# Substitutions in a minibinder against phosphoglycolate phosphatase

The target is phosphoglycolate phosphatase from an Oligoflexia bacterium, possibly a single domain of it.

Target sequence: MRYDSIIFDLDGTLWDMSSSEDMYPGVGLGLQMLARKHPLYIVSNCPKGYIEKFYRISGLGLLFKDQECYGNTGEMKAHNIKLVIERNQLKRPIYVGDTVGDGRAARACGIPFVHVRYGYALEAECEFAAQSFEEVVGYLLIP

Its binding site spans helical residues, including L29, M33, R36 and E134 to L141, the strand residue F128, and loop residues such as R2, E127, I142 and P143. The binder is an 81-residue minibinder that meets this site with two helices.

Starting binder: MRSRRRRRRAEKKLEKALDVLKVRLLAELKQVDQEAAESDNDDPEEIAEEAEKARKEVYAEIGRQAAKAFRAYVKEVRRAQ

Predicted structure:
């Protein structure tokens, strides 16, 4: 397996920031499919309680093994990614996010990055640039 | 609505497509390795860079094909709901 675990950003990656109740197409079924072979995690720059809101509204909380956010730690994204990696002993994690800042955080952690652009031009170094969440899922379903 | 039976059929279709793509992936990665081993370039660092770029392109292409299969799965499950 290329990657043993998948760490997701939340806003702009799994949820549309203009409506926190709308997931991008294929997110629910995609996460269920990925969870069969990979432990899943969330690291986000969100307030305390926001990830729990996502779990409650989406019903997908049981798919995720751990999470961290800015509101819990007061630390930047790279720090929180490292915390999740360390306390879960992840060996080959990959980060999935939608911004150049997400790419910088992944690089600071020395881990690969899937950049979800949703139709925008690619600005970040990444292992794969996805135009939709279905492309994230397809890329990560192959071994 | 018989969504559970339809979902199981759709999942099996997706799994079969992914099995085919796995075979194709392994074959294409082997071709990349062979081309690197047979390269006329005498700079080992350039050979490694070209192989890495080719490998990433193989994963991206196969990943997009897997995405098409997954999209078909999503459409099928949604019709059952």
């Amino acid at each position: 397996m290329r990657y043993d675990s998948i760490i997701f950003d939340l806003d702009g990656t799994l949820w549309d920031m203009s409506s926190s109740e709308d997931m991008y197409p294929g997110v629910g079924l995609g996460l269920q499919m990925l969870a069969r072979k990979h432990p899943l995690y969330i690291v986000s720059n969100c307030p305390k309680g926001y990830i729990e809101k996502f779990y409650r509204i989406s019903g997908l909380g049981l798919l995720f093994k751990d999470q961290e956010c800015y509101g819990n730690t007061g630390e930047m994204k790279a720090h929180n990614i490292k915390l999740v990696i360390e306390r879960n002993q992840l060996k080959r994690p990959i980060y999935v996010g939608d911004t150049v800042g997400d790419g910088r955080a992944a690089r600071a952690c020395g881990i690969p990055f899937v950049h979800v652009r949703y139709g925008y031009a690619l600005e970040a170094e990444c292992e794969f640039a996805a135009q939709s969440f279905e492309e994230v899922v397809g890329y990560l379903l192959i071994p | 609505m018989r969504s559970r039976r339809r979902r199981r059929r759709a999942e099996k279709k997706l799994e079969k497509a992914l099995d085919v793509l796995k075979v194709r992936l392994l074959a294409e990665l082997k071709q990349v390795d062979q081309e690197a081993a047979e390269s006329d370039n005498d700079d080992p660092e350039e050979i490694a860079e070209e192989a890495e770029k080719a490998r990433k392109e193989v994963y991206a292409e196969i990943g997009r094909q897997a995405a098409k299969a997954f999209r078909a799965y999503v459409k099928e499950v949604r019709r059952a709901q």

All structures and binding outcomes here are computed, not measured. Each variant is made from and compared with the parent, the best design so far. Substitutions always refer to the binder.

## R7->N + E11->D + Y59->F

Are these substitutions likely to strengthen binding?

Result: No, predicted binding is far weaker. In the first helix, N7 loses the hydrogen bond to target Q32, while D11 keeps the salt bridge to target R36. In the second, F59 retains target R2 but loses I142. No single substitution can be blamed.

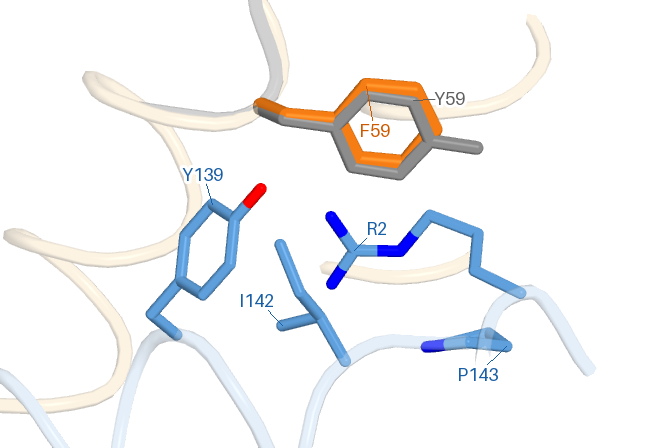
Y59->F beside target R2, Y139, I142 and P143, with the old side chain gray, the new orange and target residues blue. Throughout, dashed lines are the polar contacts of just the one model drawn; some don't hold up in repeat predictions, and the text doesn't count them.

## R7->I + K56->R

Is this pair likely to make the binder stickier toward the target?

Result: No, predicted binding is about unchanged, so the parent stays. I7 gives up the hydrogen bond to target Q32 but also removes a positive charge near target R36. R56, in the second helix, loses a hydrogen bond to the target's C126 backbone and only grazes E127. Neither hydrogen bond seems essential.

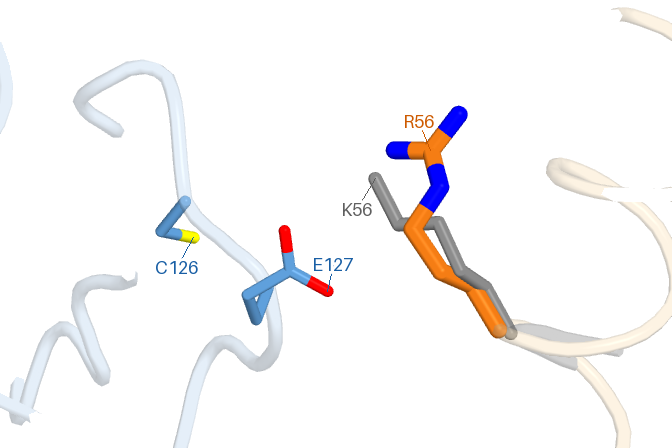
K56->R with target C126 and E127.

## E11->D + F70->A

Is this variant predicted to be a poorer binder than the parent?

Result: Yes, far poorer. F70, in the second helix, lies against target L29, G30, E134 and V137. Neither A70 nor D11 holds a steady contact, and the binder docks differently. Losing the ring plausibly removes an anchor, though the salt bridge to target R36 goes too.

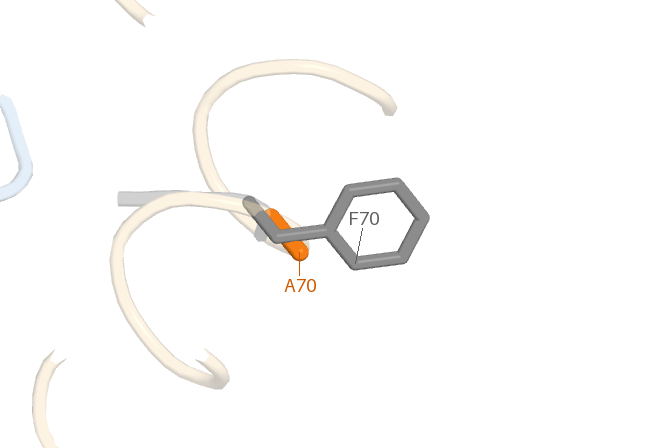
F70->A, with the parent overlaid on the variant's pose and no target residue near enough to draw.

## Y59->L + I62->M

What's the verdict on these second-helix substitutions?

Result: Unfavourable, with much weaker predicted binding. L59 keeps target R2 but loses I142, which M62 still touches. Binder L21 and A66 also gain contact with target I142, so added contacts need not mean a better fit.

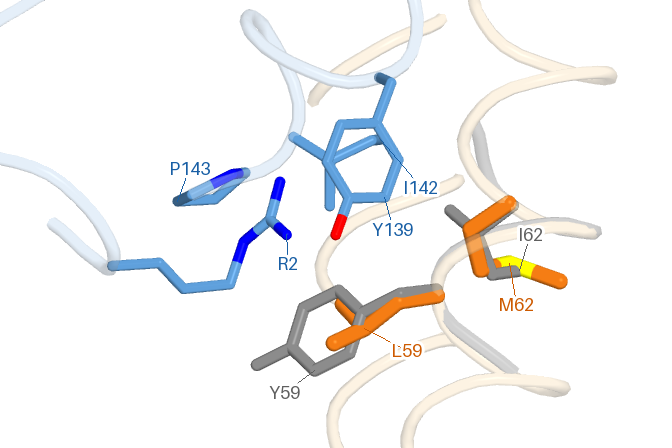
Y59->L + I62->M with target R2, Y139, I142 and P143.

## K22->T + I62->A

Is binding preserved, improved or reduced following this pair?

Result: Improved, in the prediction, and this variant becomes the parent. T22, in the first helix, rests on target P143 as lysine did. A62 only brushes target I142, and binder R64 loosens from target F128. Smaller side chains may accommodate the target's tail better, but the contacts do not explain the gain.

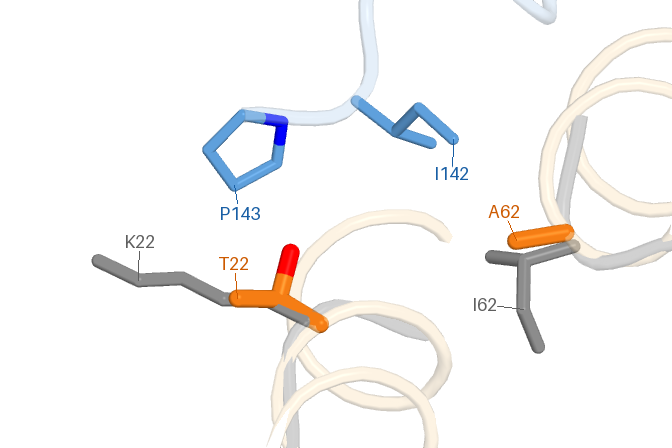
K22->T + I62->A with target I142 and P143.

## K56->R + Y59->F + A60->G

Does this set give better predicted affinity than the parent has?

Result: No, about equal affinity, and it is not kept. R56 trades the hydrogen bond to target C126 for a salt bridge with E127. F59 still meets target R2, suggesting the hydroxyl is dispensable here. G60 has only slight contact with target F128, which binder R64 regains.

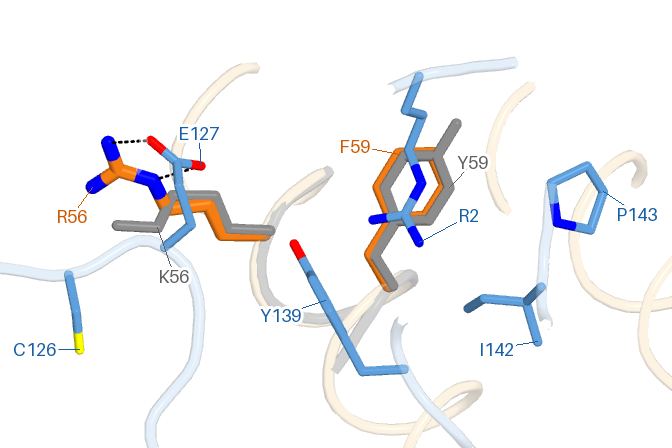
Y59->F + K56->R with target R2, C126, E127 and I142.

## L25->F + A60->G + A66->E

Are these substitutions likely to strengthen binding?

Result: No, predicted binding is far weaker, with no reliable pose. In the parent, L25 skims target P143 and A66 sits against target G138. A charged glutamate may not fit that close approach, though the bulkier F25 could also contribute.

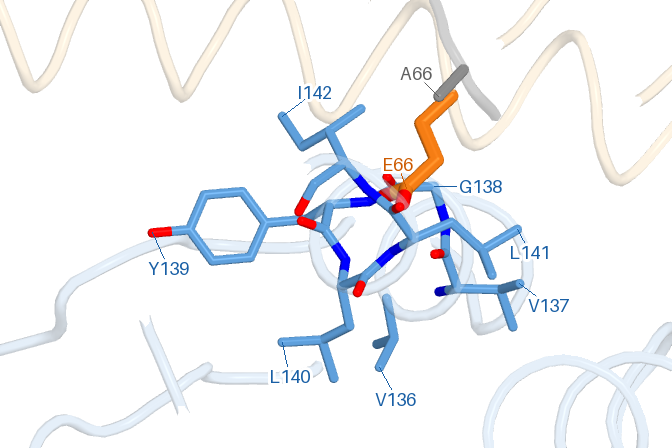
A66->E overlaid on the parent's pose, near target G138, L141 and I142.

## E11->Y + A37->L + G63->A

Is this set likely to make the binder stickier?

Result: No, predicted binding is about the same, and the parent stays. Y11 replaces the salt bridge to target R36 with packing and a hydrogen bond, so a negative charge seems optional here. A63 settles against target F128 and Y139. Binder position 37 makes no steady contact either way.

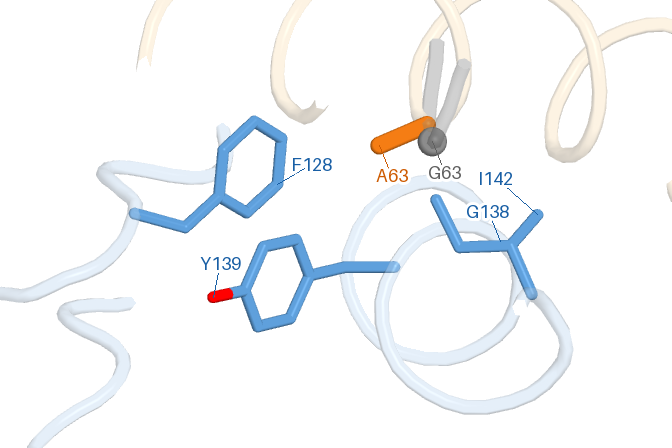
G63->A with target F128, G138, Y139 and I142.

## L25->A + Y59->L

Is this variant predicted to be a poorer binder than the parent?

Result: Yes, much poorer. A25 loses a marginal contact with target P143, and L59 still touches target R2. The contacts explain little, but both variants containing L59 fare badly, hinting that an aromatic ring suits this position better.

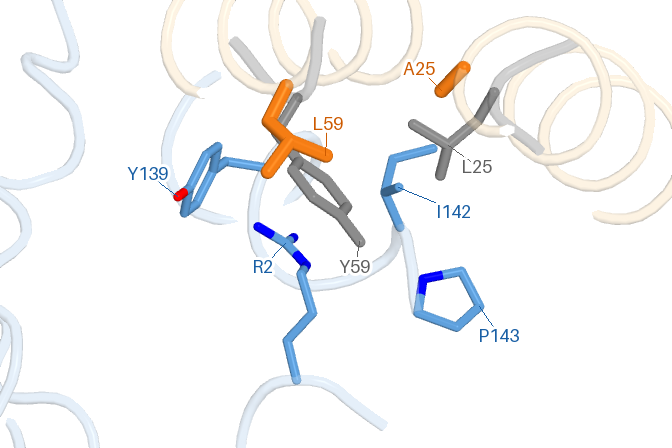
Y59->L + L25->A with target R2, Y139, I142 and P143.

## L18->R + R64->H

What's the verdict on this pair?

Result: Unfavourable, with far weaker predicted binding. L18, in the first helix, makes a hydrophobic contact with target L141. R18 keeps that contact and adds a backbone hydrogen bond, but brings positive charge near target K37. Repulsion may be the cost, although H64, lying more closely on target F128, is not tested separately.

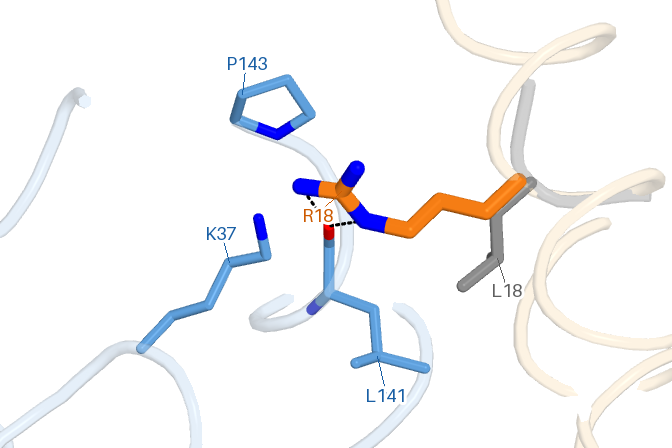
L18->R with target K37, L141 and P143.

## L25->P + Y59->W + A60->L

Is binding preserved, improved or reduced following these substitutions?

Result: Greatly reduced in the prediction, which finds no dependable pose. Proline may disrupt the first helix, while W59 and L60 add bulk where the parent meets target R2 and F128. Any of these could be responsible.

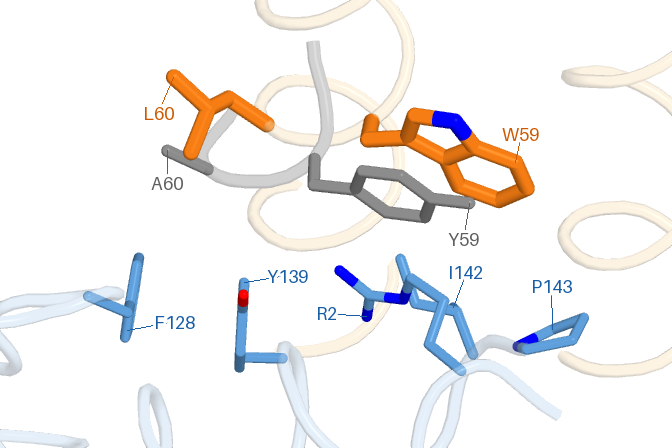
Y59->W + A60->L with target R2, F128, Y139 and I142.

## L18->K + A66->I

Does this pair give better predicted affinity than the parent has?

Result: No, poorer affinity. K18 still touches target L141, and I66 extends from target G138 to L141. Position 18 again places a positive charge against a hydrophobic residue, though crowding by I66 is also possible.

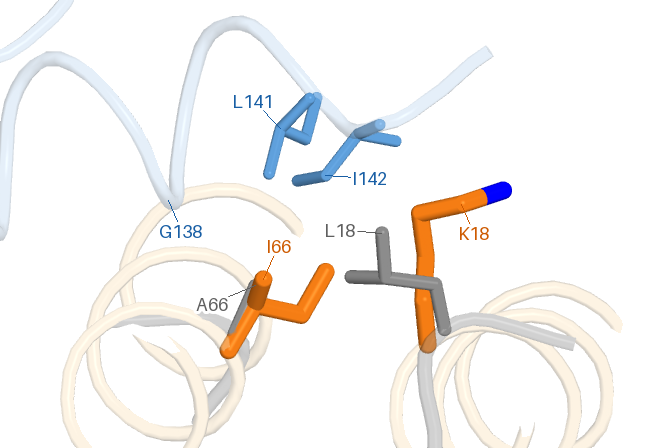
A66->I + L18->K with target G138, L141 and I142.

## A67->L + F70->V

Are these substitutions likely to strengthen binding?

Result: No, predicted binding is much weaker, and the pose shifts. L67 leaves target E135 for G26, L29, E134 and V137, much of the patch F70 covered, while V70 moves to target M33. These aliphatic side chains apparently cannot replace the ring.

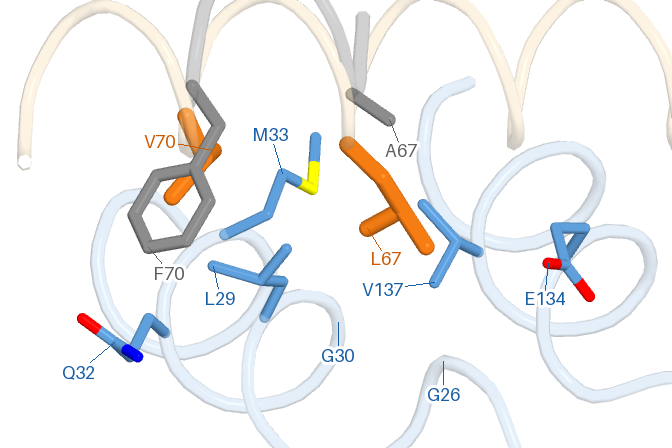
F70->V + A67->L, with the parent overlaid on the variant's pose, near target L29, M33, E134 and V137.

## R7->I + L18->V + A60->G

Is this set likely to make the binder stickier?

Result: Yes, it is predicted to be stickier and becomes the parent. V18 keeps hydrophobic contact with target L141, which binder L14 now reaches too. I7 removes a like charge near target R36, and binder E15 gains a salt bridge there. G60 eases away from target F128 as binder R64 moves onto it. I7 and G60 each appeared in neutral variants, which points toward V18 or the combination without isolating either.

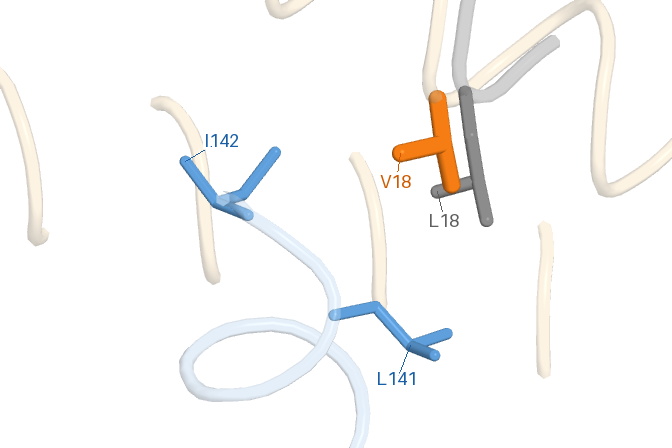
L18->V with target L141 and I142.

## T22->M + V77->L

Is this variant predicted to be a poorer binder than the parent?

Result: Yes, poorer. M22 keeps target P143, and L77, late in the second helix, keeps target L29, but binder E15 loses its salt bridge to target R36. The larger side chains may nudge the helices out of their best fit.

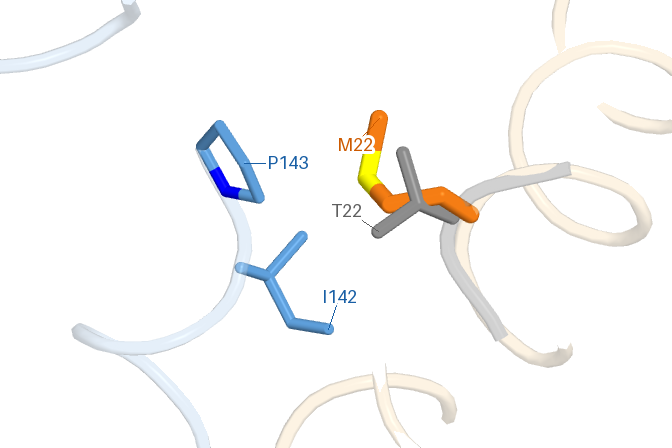
T22->M with target I142 and P143.

## R64->L + F70->Y

What's the verdict on this pair?

Result: Unfavourable, with weaker predicted binding. L64 touches target F128 and E135. Y70 hydrogen-bonds to the target's G30 backbone and reaches M33 but loses L29, and binder E15 loses its salt bridge. The hydroxyl may displace the ring from a largely nonpolar patch, though L64 could share the cost.

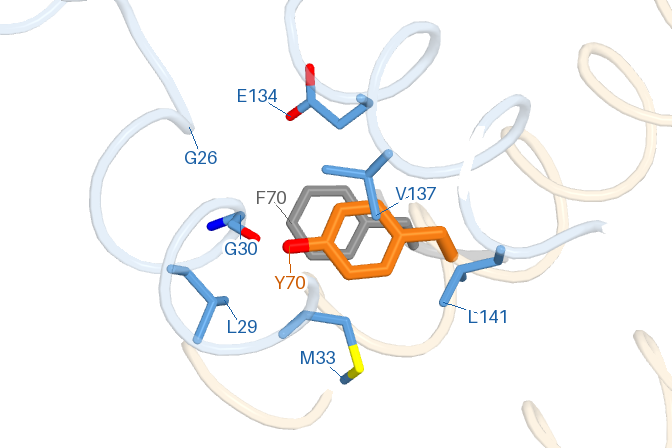
F70->Y with target L29, G30, M33, E134 and V137.

## L14->A + A62->Y + F70->S

Is binding preserved, improved or reduced following these substitutions?

Result: Predicted binding is sharply reduced, and no credible pose emerges. A14 shortens the side chain that meets target M33 and L141, S70 removes the ring, and Y62 adds bulk beside target I142. Lost hydrophobic packing and crowding are both plausible causes.

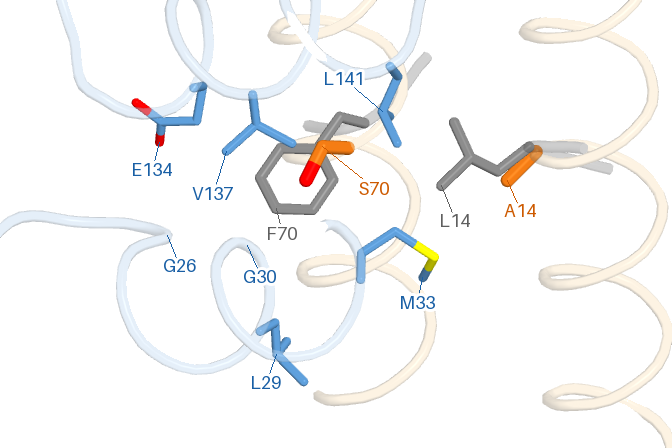
F70->S + L14->A overlaid on the parent's pose, near target L29, M33, V137 and L141.

## The final design

The best design carries K22->T + I62->A and R7->I + L18->V + A60->G. It is predicted to bind far better than the starting binder, with a confidently modelled interface.

Final binder: MRSRRRIRRAEKKLEKAVDVLTVRLLAELKQVDQEAAESDNDDPEEIAEEAEKARKEVYGEAGRQAAKAFRAYVKEVRRAQ

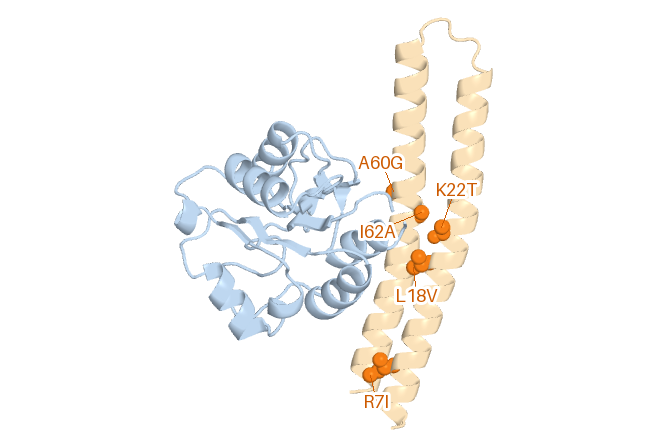
The final complex, target pale blue and binder pale orange, with side chains that differ from the start as orange spheres.

## What this target wants

Because substitutions come in groups, these preferences are inferences. The predictions favor a hydrophobic core: binder F70 against target L29, G30, E134 and V137, supported by L14 and V18 at target M33 and L141, and by V74 and V77 at target L29. An aromatic Y or F at binder position 59 suits target R2.

They also favor small binder side chains where the surfaces approach closely: T22 at target P143, G60 near F128, A62 at I142 and A66 at G138. At the edge, binder E11 and E15 complement target R36, while positions 7 and 56 tolerate some change.

The predictions argue against replacing binder F70, putting positive charge at 18 or leucine at 59, and adding bulk or charge at 66.